Redesigning a small helical binder against an N-acetyltransferase

Here is the target, an N-acetyltransferase from Bacillaceae, possibly one domain of a longer protein: MNINYYFSRFLAKKPDSPTYESLAALQNKHMLHVPFENLDVLSQTPIIIDLERIFQKVIVNLRGGFCYELNGLFGWLLKESGYEVSYVSATVKKPDGTWTIEGSHATNLVMVENQSYIVDVGFGDSVRKPMPLNGEVVRDVSGSYRMTNVAEHMYDLQRWEDDVWKTLYRVSTLPKKLTDFTPMCEFNQTSADSPFVHKRLVTIATPIGRITLSGETLTVTDGEKKTKRNVSEEEIPDILQNHFYIIKGFY
And here is the 69-residue minibinder we start from: DSEFDKFLKWFAGADDDDDDEDANNLSPEDEAFYDRVLDEQRQNRRKHFPPLYEFYKAQGLDEQAALLQ

Co-folded model of the target and the binder:
């Protein structure tokens, strides 16, 4: 796995040293160039938690992927770039206040300049900057966010919505091996109880908002404004290539 | 229409929209907004793919490089 291919994939520079500023730049650029997508699930192409396979898919073949793939590969990039990184497990909280199955998400915990951060490039619509565990509010084009300590080794990523802080997911800071996520990756690509097996979902951050293809509906966001249009199956390859940078022939 | 669809839309920032019929009949202002955002994204692709093409070509990834044109 040639790390220079990875930096070229999202038009980033290899950092001179593992600073916060370089970490934030890497995360932001990654999210602007690499989408979340479930196309392999829909084609019944197995998703295997193996860094060489993920590297071939995402970096060489210009695909996006699942949270396990994107955060797994990004964690590897950060380790190779000199950052102190561990994989951590999280459980997503739905808007109705109920929890998804435990371990439904995987992300990165990064120590830099004596501070700990959650650094996530694999959750759909979420923060685009490293999230400090100290509870400082972080703002970007997607909203206002904070981490809140809720128990020993447990923090909630929260977003400000409707005049309240809503939890997106609860993360354990206890380190995991990437292979520990194999059972939940298998669940999310094969189980009828997983939302990801039923409908096409492709989403990418833009400098001004987000673009999401859900089934046959394309939604564009600029700040708080959202507008959607129905699209035909015939349009989808051009949509994937032009707006998600996913090349026909590789999916 | 389903709980899975609601979750996917929420997860990907496309939520809180039960009015899919409006997706087929946009106002001129909404259509201009929609087209502008998509055009900006397509223009960003055009800035990024030529340097990536040259890099992949230099690495002998000819199949991938050809698809970036």
């Amino acid at each position: 796995m040639n790390i220079n291919y990875y930096f070229s994939r999202f038009l980033a520079k290899k950092p001179d040293s593992p600073t916060y500023e370089s970490l934030a730049a890497l995360q932001n650029k990654h999210m602007l160039h690499v989408p979340f997508e479930n196309l392999d699930v829909l084609s019944q192409t197995p998703i295997i938690i193996d860094l060489e396979r993920i590297f071939q898919k995402v970096i060489v073949n210009l695909r996006g992927g699942f949270c396990y793939e994107l955060n797994g590969l990004f964690g590897w990039l950060l380790k190779e770039s000199g950052y102190e990184v561990s994989y951590v497990s999280a459980t997503v909280k739905k808007p109705d206040g109920t929890w998804t199955i435990e371990g439904s998400h995987a992300t990165n915990l990064v120590m830099v300049e004596n501070q700990s951060y959650i650094v996530d490039v694999g959750f759909g619509d979420s923060v685009r900057k490293p999230m400090p565990l100290n509870g400082e509010v972080v703002r970007d084009v997607s909203g206002s966010y904070r981490m809140t300590n809720v128990a020993e080794h447990m923090y909630d990523l929260q977003r400000w919505e409707d005049d309240v802080w809503k939890t997106l997911y609860r993360v354990s800071t206890l380190p995991k091996k990437l292979t520990d996520f194999t059972p939940m990756c298998e669940f999310n690509q094969t189980s009828a109880d997983s939302p990801f097996v039923h409908k096409r979902l492709v989403t990418i951050a833009t400098p001004i908002g987000r673009i999401t293809l859900s089934g046959e509906t394309l939604t564009v966001t600029d700040g708080e404004k959202k507008t959607k249009r129905n699209v035909s199956e015939e349009e989808i390859p051009d949509i994937l290539q032009n707006h998600f940078y996913i090349i026909k022939g590789f999916y | 229409d389903s709980e899975f669809d609601k979750f996917l839309k929420w997860f990907a920032g496309a939520d809180d929209d039960d009015d899919d019929e409006d997706a087929n009949n946009l106002s001129p202002e909404d259509e201009a907004f929609y087209d502008r955002v998509l055009d900006e994204q397509r223009q960003n692709r055009r800035k990024h793919f030529p340097p990536l093409y040259e890099f992949y070509k230099a690495q002998g990834l000819d199949e991938q490089a050809a698809l970036l044109q």

Let's look at the site first. The binder has three helices. Helix 1 lies on a mostly nonpolar patch of the target, with F7, L8, W10 and F11 against V92, P95, F123, P195, F196 and L201. The loop that follows, and the start of helix 2, run beside a target strand rich in positive charge: K225, K226, K228 and R229. The middle of helix 2 covers I211, L218, V220 and H243. Its far end, with helix 3, reaches Y5, S8, L11, H33, V60, L62, Y245, I247 and F250.

One caution before we begin: the structures and the binding outcomes here all come from a structure prediction model, and none of them has been measured. Each design is compared with the parent sequence, meaning the best one so far.

The first design is N24->H/L38->H. In the binder, N24 sits in the loop and hydrogen-bonds to the target's N230. L38, in the middle of helix 2, packs on I211, L218, V220 and H243. Introduced into this binder, N24->H/L38->H is predicted to be a setback for binding, so the parent sequence stays. H24 keeps the contacts with N230, but H38 now touches only H243. The likely reason is a polar ring where a nonpolar side chain had nonpolar neighbors, though the pair was not tested separately.

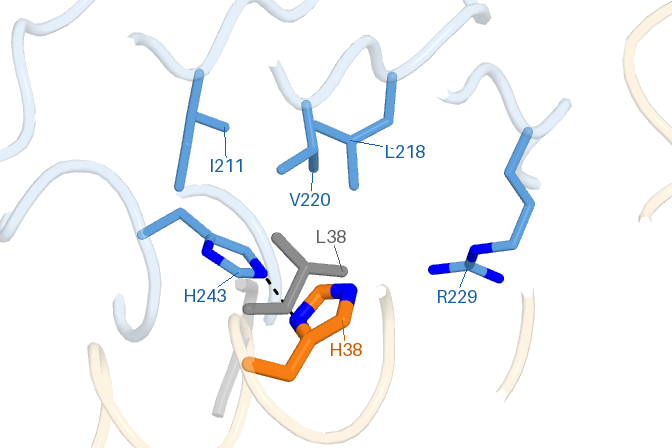
Close-up of L38->H, old side chain gray, new one orange, with target residues I211, L218, V220 and H243 in blue. Each close-up shows one of several predicted models, with close polar atoms joined by dashes; only those that persist from model to model count as bonds in the text.

Next comes D17->G/H48->M. D17 is a loop residue with no steady contact to the target. H48, on helix 2, packs on L11 and H33 and hydrogen-bonds to H33. Introduce D17->G/H48->M and what you get is, by prediction, no real shift in binding. Neither replacement is kept. M48 still packs on L11 and H33 and adds Y245, but it cannot keep the hydrogen bond. Perhaps the added nonpolar contact offsets the lost polar one.

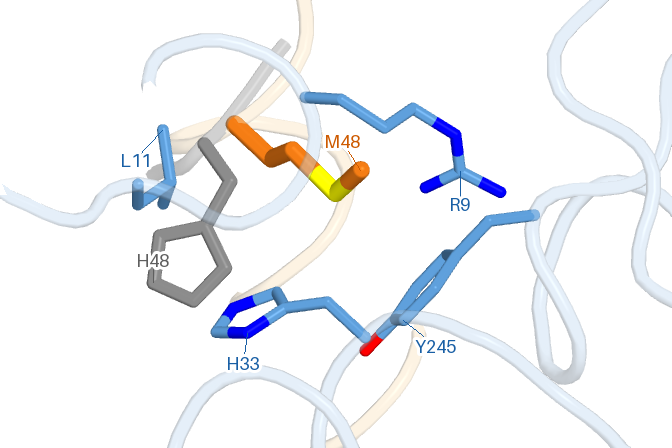
Close-up of H48->M with target residues R9, L11, H33 and Y245.

Now a single replacement, Q41->A. Q41 faces the target from the middle of helix 2. It packs on I211 and H243, and its side chain hydrogen-bonds to the backbone of H243 and to Y245. Predicted binding change for Q41->A: a decrease. The parent sequence stands. A41 is left with only slight contact to I211, H243 and Y245. Alanine is small and has no polar group in its side chain, so both the packing and the side-chain hydrogen bonds go, which probably explains the loss.

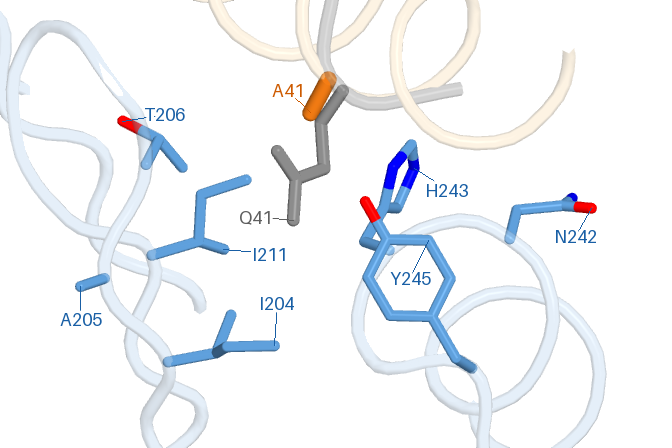
Close-up of Q41->A with target residues I211, H243 and Y245.

The next design pairs A12->H/R45->Y. A12, at the end of helix 1, packs on L201, T203 and T212, and its backbone hydrogen-bonds to T212. R45, on helix 2, packs on Q241, N242 and Y245 and hydrogen-bonds to the backbone of Q241. Consider A12->H/R45->Y. Relative to the parent sequence, the predicted affinity for the target is lowered, and by a large margin. Both are dropped. Y45 holds on to its neighbors. H12 gains S214 but loses the backbone hydrogen bond, and nearby L8, A14 and D15 each lose a contact too. That points to histidine being too big for the spot alanine filled, although R45->Y could share the blame.

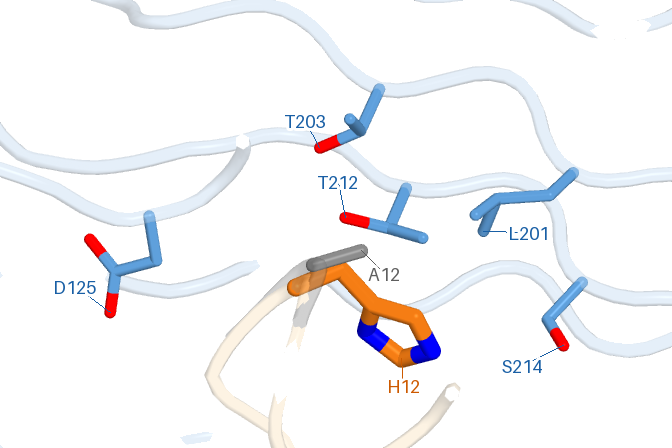
Close-up of A12->H with target residues L201, T203, T212 and S214.

Here is D30->Y/Q41->I. D30, at the start of helix 2, makes a salt bridge with K225. Q41 we have just met, with its packing on I211 and H243 and its hydrogen bonds. Introduced into this binder, D30->Y/Q41->I is expected to be a setback for binding, and the parent sequence remains. Y30 packs on K225 without the salt bridge. I41 packs on T206, I211 and H243 but forms no hydrogen bonds. One replacement gives up a charge and the other a polar group, and this design cannot say which matters more.

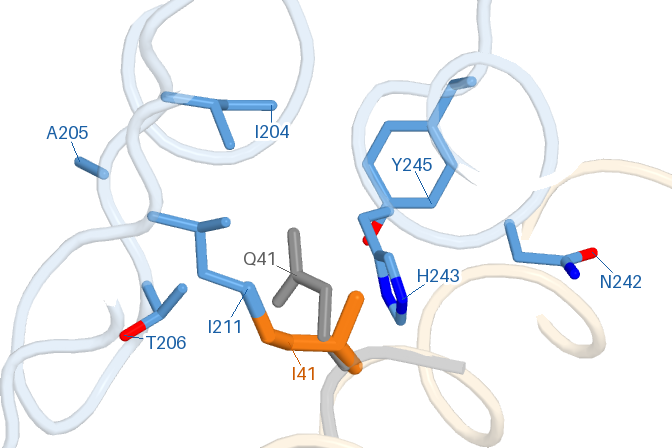
Close-up of Q41->I with target residues T206, I211, H243 and Y245.

The following design is Y34->F/N44->R. Y34, on helix 2, packs on V220, T227 and R229. N44, further along the same helix, makes only slight contact with P207 and Y245. Introduce Y34->F/N44->R and what you get is a predicted improvement in binding. Both replacements are carried forward into a new parent sequence. F34 keeps its old contacts and adds L218 and K228, while R44 now packs on P207. Losing the tyrosine's hydroxyl may suit a spot near L218 and V220, but the two replacements arrive together and neither can claim the gain.

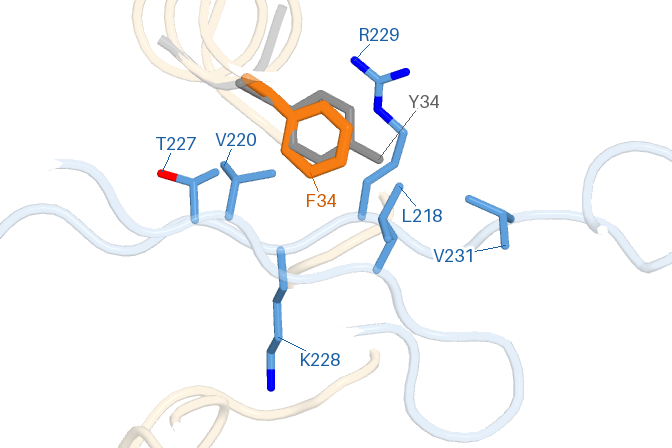
Close-up of Y34->F with target residues L218, V220, T227, K228 and R229.

On to F4->P, near the start of helix 1. F4 packs on D193, S194, P195 and H198. Predicted binding change for F4->P: none to speak of. The parent sequence is unchanged. P4 keeps P195 and H198 and lets go of D193 and S194. The smaller side chain covers less of the target, yet that seems to cost little, so the lost contacts are probably not critical.

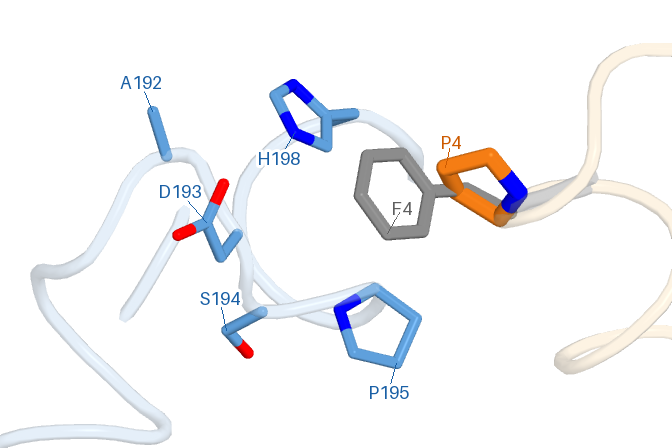
Close-up of F4->P with target residues D193, S194, P195 and H198.

Now Q41->L/F49->W. Q41 still packs on I211 and H243 and hydrogen-bonds to the backbone of H243. F49, two turns further along helix 2, packs on Y245 and I247. Consider Q41->L/F49->W. Relative to the parent sequence, the modelled affinity for the target is lowered. Neither is kept. L41 packs on T206 and I211 but has lost H243, and W49 trades I247 for Q241. As with the other nonpolar side chains tried at 41, leucine cannot replace glutamine's hydrogen bond, though F49->W may contribute to the loss.

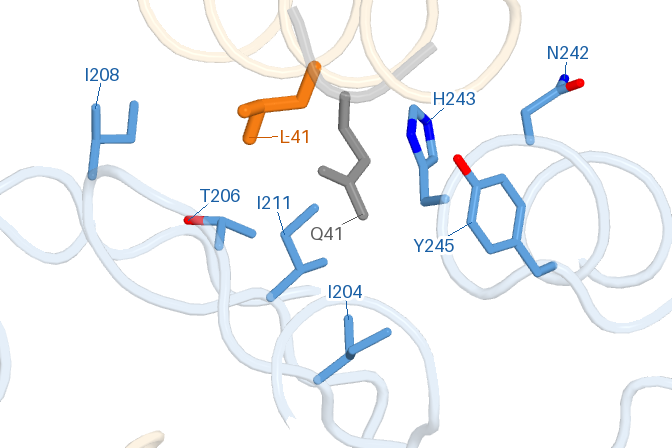
Close-up of Q41->L with target residues T206, I211, H243 and Y245.

The next pair is A23->P/R42->E. A23, in the loop, packs on K228 and R229. R42, on helix 2, packs on H243. Introduced into this binder, A23->P/R42->E is predicted to be an improvement for binding. Both replacements join the parent sequence. P23 reaches N230 as well, and its backbone now pairs with the backbone of N230 through a hydrogen bond. E42 packs on N242 instead of H243. The new loop contacts look like the more obvious source of the gain, but the two are not separated.

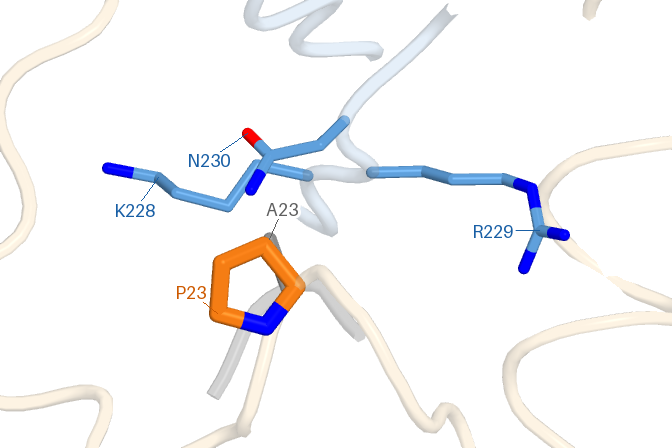
Close-up of A23->P with target residues K228, R229 and N230.

Next, Q59->Y alone. Q59, near the end of helix 2, packs on the target's Y5 and hydrogen-bonds to it. Introduce Q59->Y and what you get is no meaningful shift in predicted binding, so Q59 stays. Y59 still packs on Y5 but drops the hydrogen bond. A larger aromatic side chain against an aromatic neighbor may make up for it.

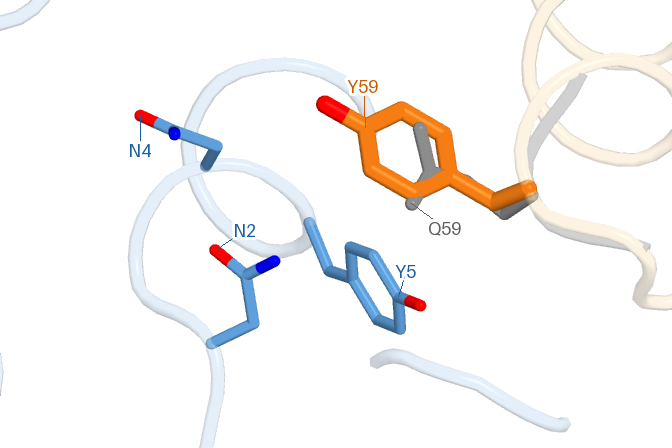
Close-up of Q59->Y with target residues N4 and Y5.

Then comes P23->D/L68->Q. P23 packs on K228, R229 and N230 and shares that backbone hydrogen bond with N230. L68, on helix 3, packs on L62 and I247. Predicted binding change for P23->D/L68->Q: a decrease. The parent sequence holds. D23 has only slight contact with N230, and Q68 has no steady contact with the target at all. A polar side chain is a poor match for L62 and I247, and the loop loses its grip too, so either replacement could be responsible.

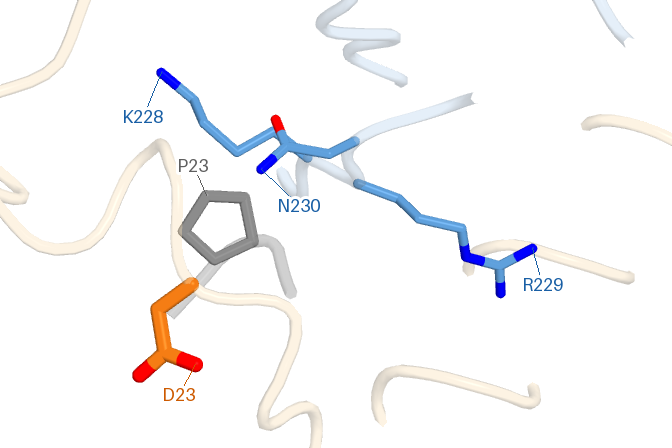
Close-up of P23->D with target residues K228, R229 and N230.

Position 23 comes up again in D16->M/P23->L. D16 is a loop residue packing on K226, and P23 has the contacts just described. Consider D16->M/P23->L. Relative to the parent sequence, the computed affinity for the target is lowered. Both are set aside. L23 keeps every contact P23 had, including the backbone hydrogen bond, while M16 leaves K226 for P95. Losing a negative charge beside a lysine may hurt, but the contacts don't really settle this one.

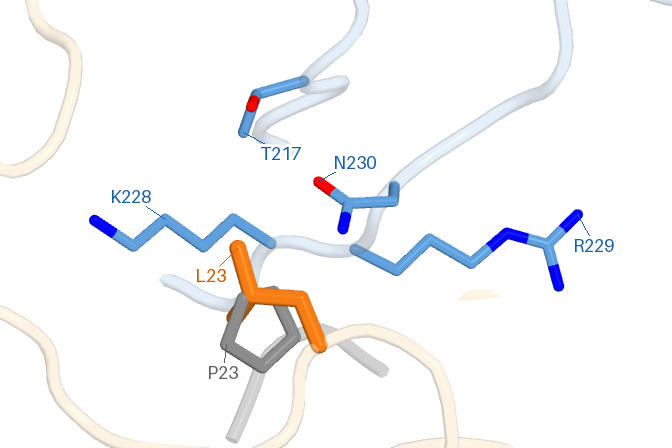
Close-up of P23->L with target residues K228, R229 and N230.

Now F33->L, on helix 2. F33 packs on V220, D222, K225 and T227. Introduced into this binder, F33->L is expected to be a neutral change for binding, and F33 remains. L33 keeps D222, K225 and T227 and loses only V220. Nearby, D30 and E31 lose their salt bridges with K225 and R229. Leucine is smaller but still nonpolar, which probably suffices here.

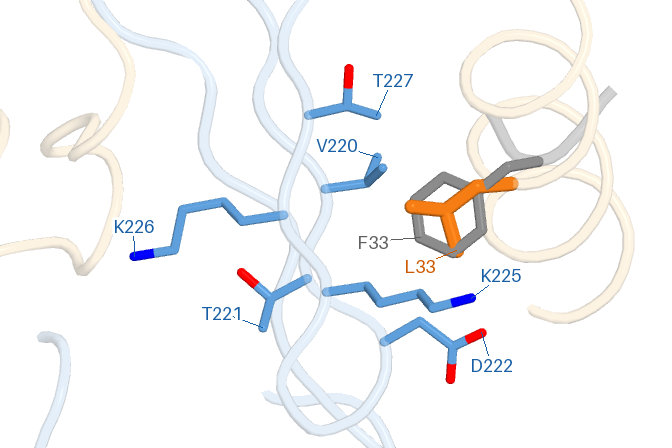
Close-up of F33->L with target residues V220, D222, K225 and T227.

The next design is L26->Q/F55->W. L26, in the loop, packs on T227 and R229. F55, late in helix 2, packs on Y5 and S8. Introduce L26->Q/F55->W and what you get is a predicted decline in binding. The parent sequence stays. W55 keeps its neighbors and adds N4, but Q26 has only slight contact with T227 and K228, and P23 and N24 lose their hydrogen bonds to N230. The visible losses sit around the loop, so swapping a nonpolar side chain for a polar one at 26 is the likelier culprit, not a proven one.

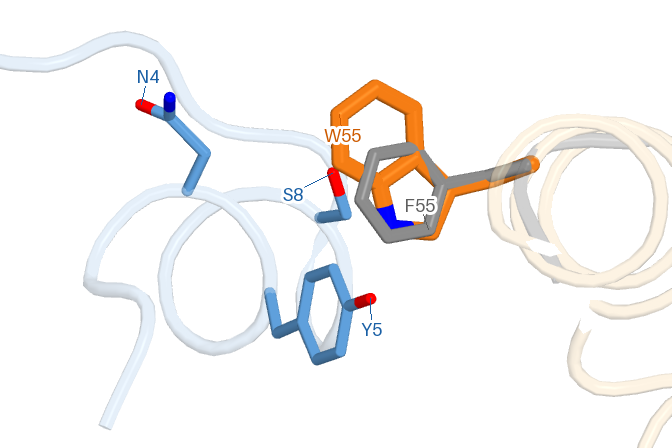
Close-up of F55->W with target residues N4, Y5 and S8.

Here is R36->K. R36, on helix 2, makes a salt bridge with D222. Predicted binding change for R36->K: none. R36 stays in the parent sequence. K36 makes the same salt bridge, and since both side chains are positively charged, an even result is what one would expect.

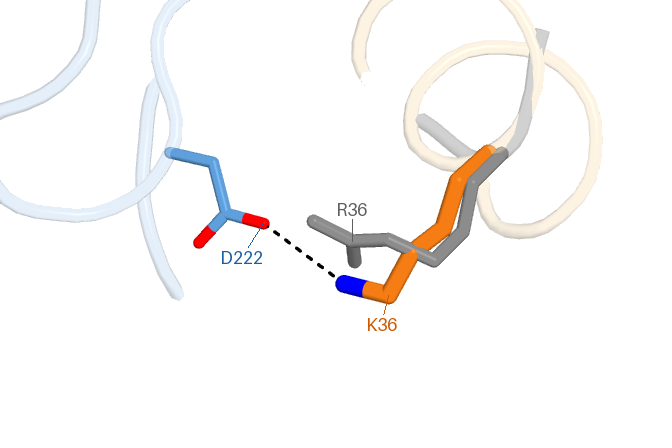
Close-up of R36->K with target residue D222.

Back to position 44 with R44->W. R44 packs on P207. Consider R44->W. Relative to the parent sequence, the predicted affinity for the target is lowered, and R44 is retained. W44 actually touches more of the target: L32, H33 and P207. But around it, V37 loses I211, and L38 and Q41 lose their hydrogen bonds to H243. The bulk of tryptophan probably disturbs better-placed neighbors.

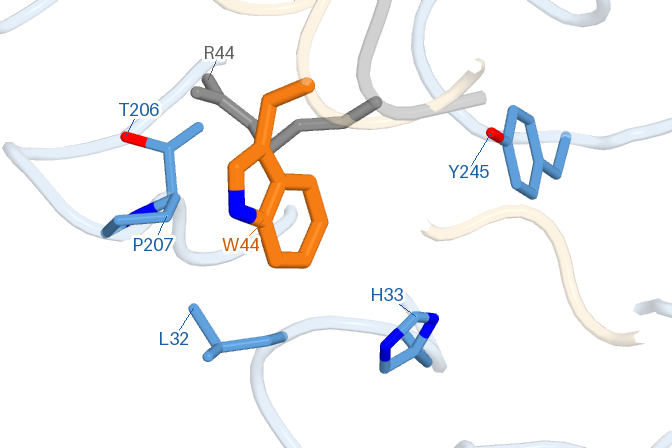
Close-up of R44->W with target residues L32, H33 and P207.

And now H48->Y. In the current parent sequence, H48 packs on L11 and H33 and hydrogen-bonds to the backbone of R9. Introduced into this binder, H48->Y is predicted to be an improvement for binding, and it is carried forward. Y48 keeps all of those contacts, packs on R9 and Y245 as well, and adds a hydrogen bond to the side chain of R9. Tyrosine offers a larger aromatic surface and still has a polar group, which seems to suit this mixed corner.

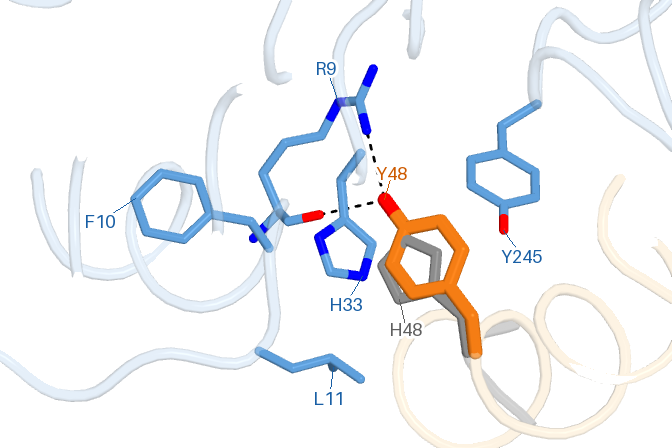
Close-up of H48->Y with target residues R9, L11, H33 and Y245.

That is the overall best design. It carries A23->P, Y34->F, R42->E, N44->R and H48->Y, and it is predicted to bind far better than the starting sequence. Whether it binds in reality is unknown.

The final sequence reads: DSEFDKFLKWFAGADDDDDDEDPNNLSPEDEAFFDRVLDEQEQRRRKYFPPLYEFYKAQGLDEQAALLQ

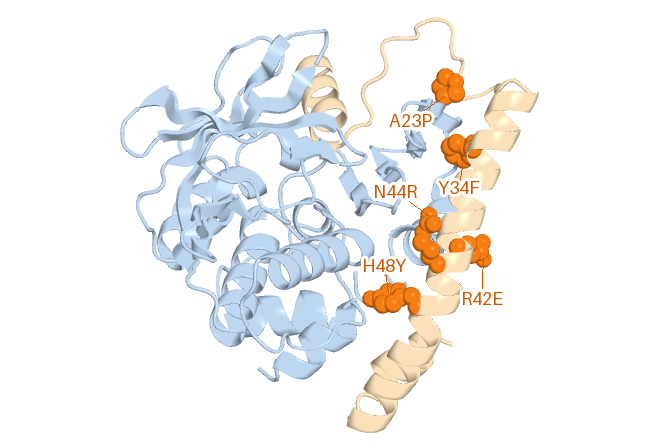
The whole final complex, target pale blue and binder pale orange, with the side chains that differ from the start as orange spheres.

So what does this target want from a binder? The predictions favor a nonpolar face on helix 1, with F7, L8, W10 and F11 on the patch around F123, P195, F196 and L201. Phenylalanine at 4 looks optional. Position 12 probably needs to stay small, though the evidence comes from a paired design.

Along the basic strand, they favor proline at 23 and a nonpolar residue at 26, again from paired designs. Acidic residues such as D15, D30 and D35 suit the lysines and arginine there, yet no single salt bridge looks decisive: binding held steady when F33->L cost two of them. Position 33 accepts phenylalanine or leucine, and 36 wants a positive charge for D222.

In the middle of helix 2, the clearest lesson is Q41. Alanine alone lowers predicted binding, and the designs with isoleucine or leucine do too, so keep a side chain that can both pack and hydrogen-bond near H243 and Y245. Keep 38 nonpolar against I211, L218 and V220, and phenylalanine at 34 appears to fit. At 44, arginine is favored over tryptophan.

Toward the far end, tyrosine at 48 is the best supported single gain, joining aromatic packing to hydrogen bonding at R9. Position 59 tolerates glutamine or tyrosine against Y5, and 68 probably should stay nonpolar.

What to avoid, then, is a polar side chain in a nonpolar pocket, a purely nonpolar one where a hydrogen bond is being made, and extra bulk that adds contacts of its own while its neighbors lose theirs.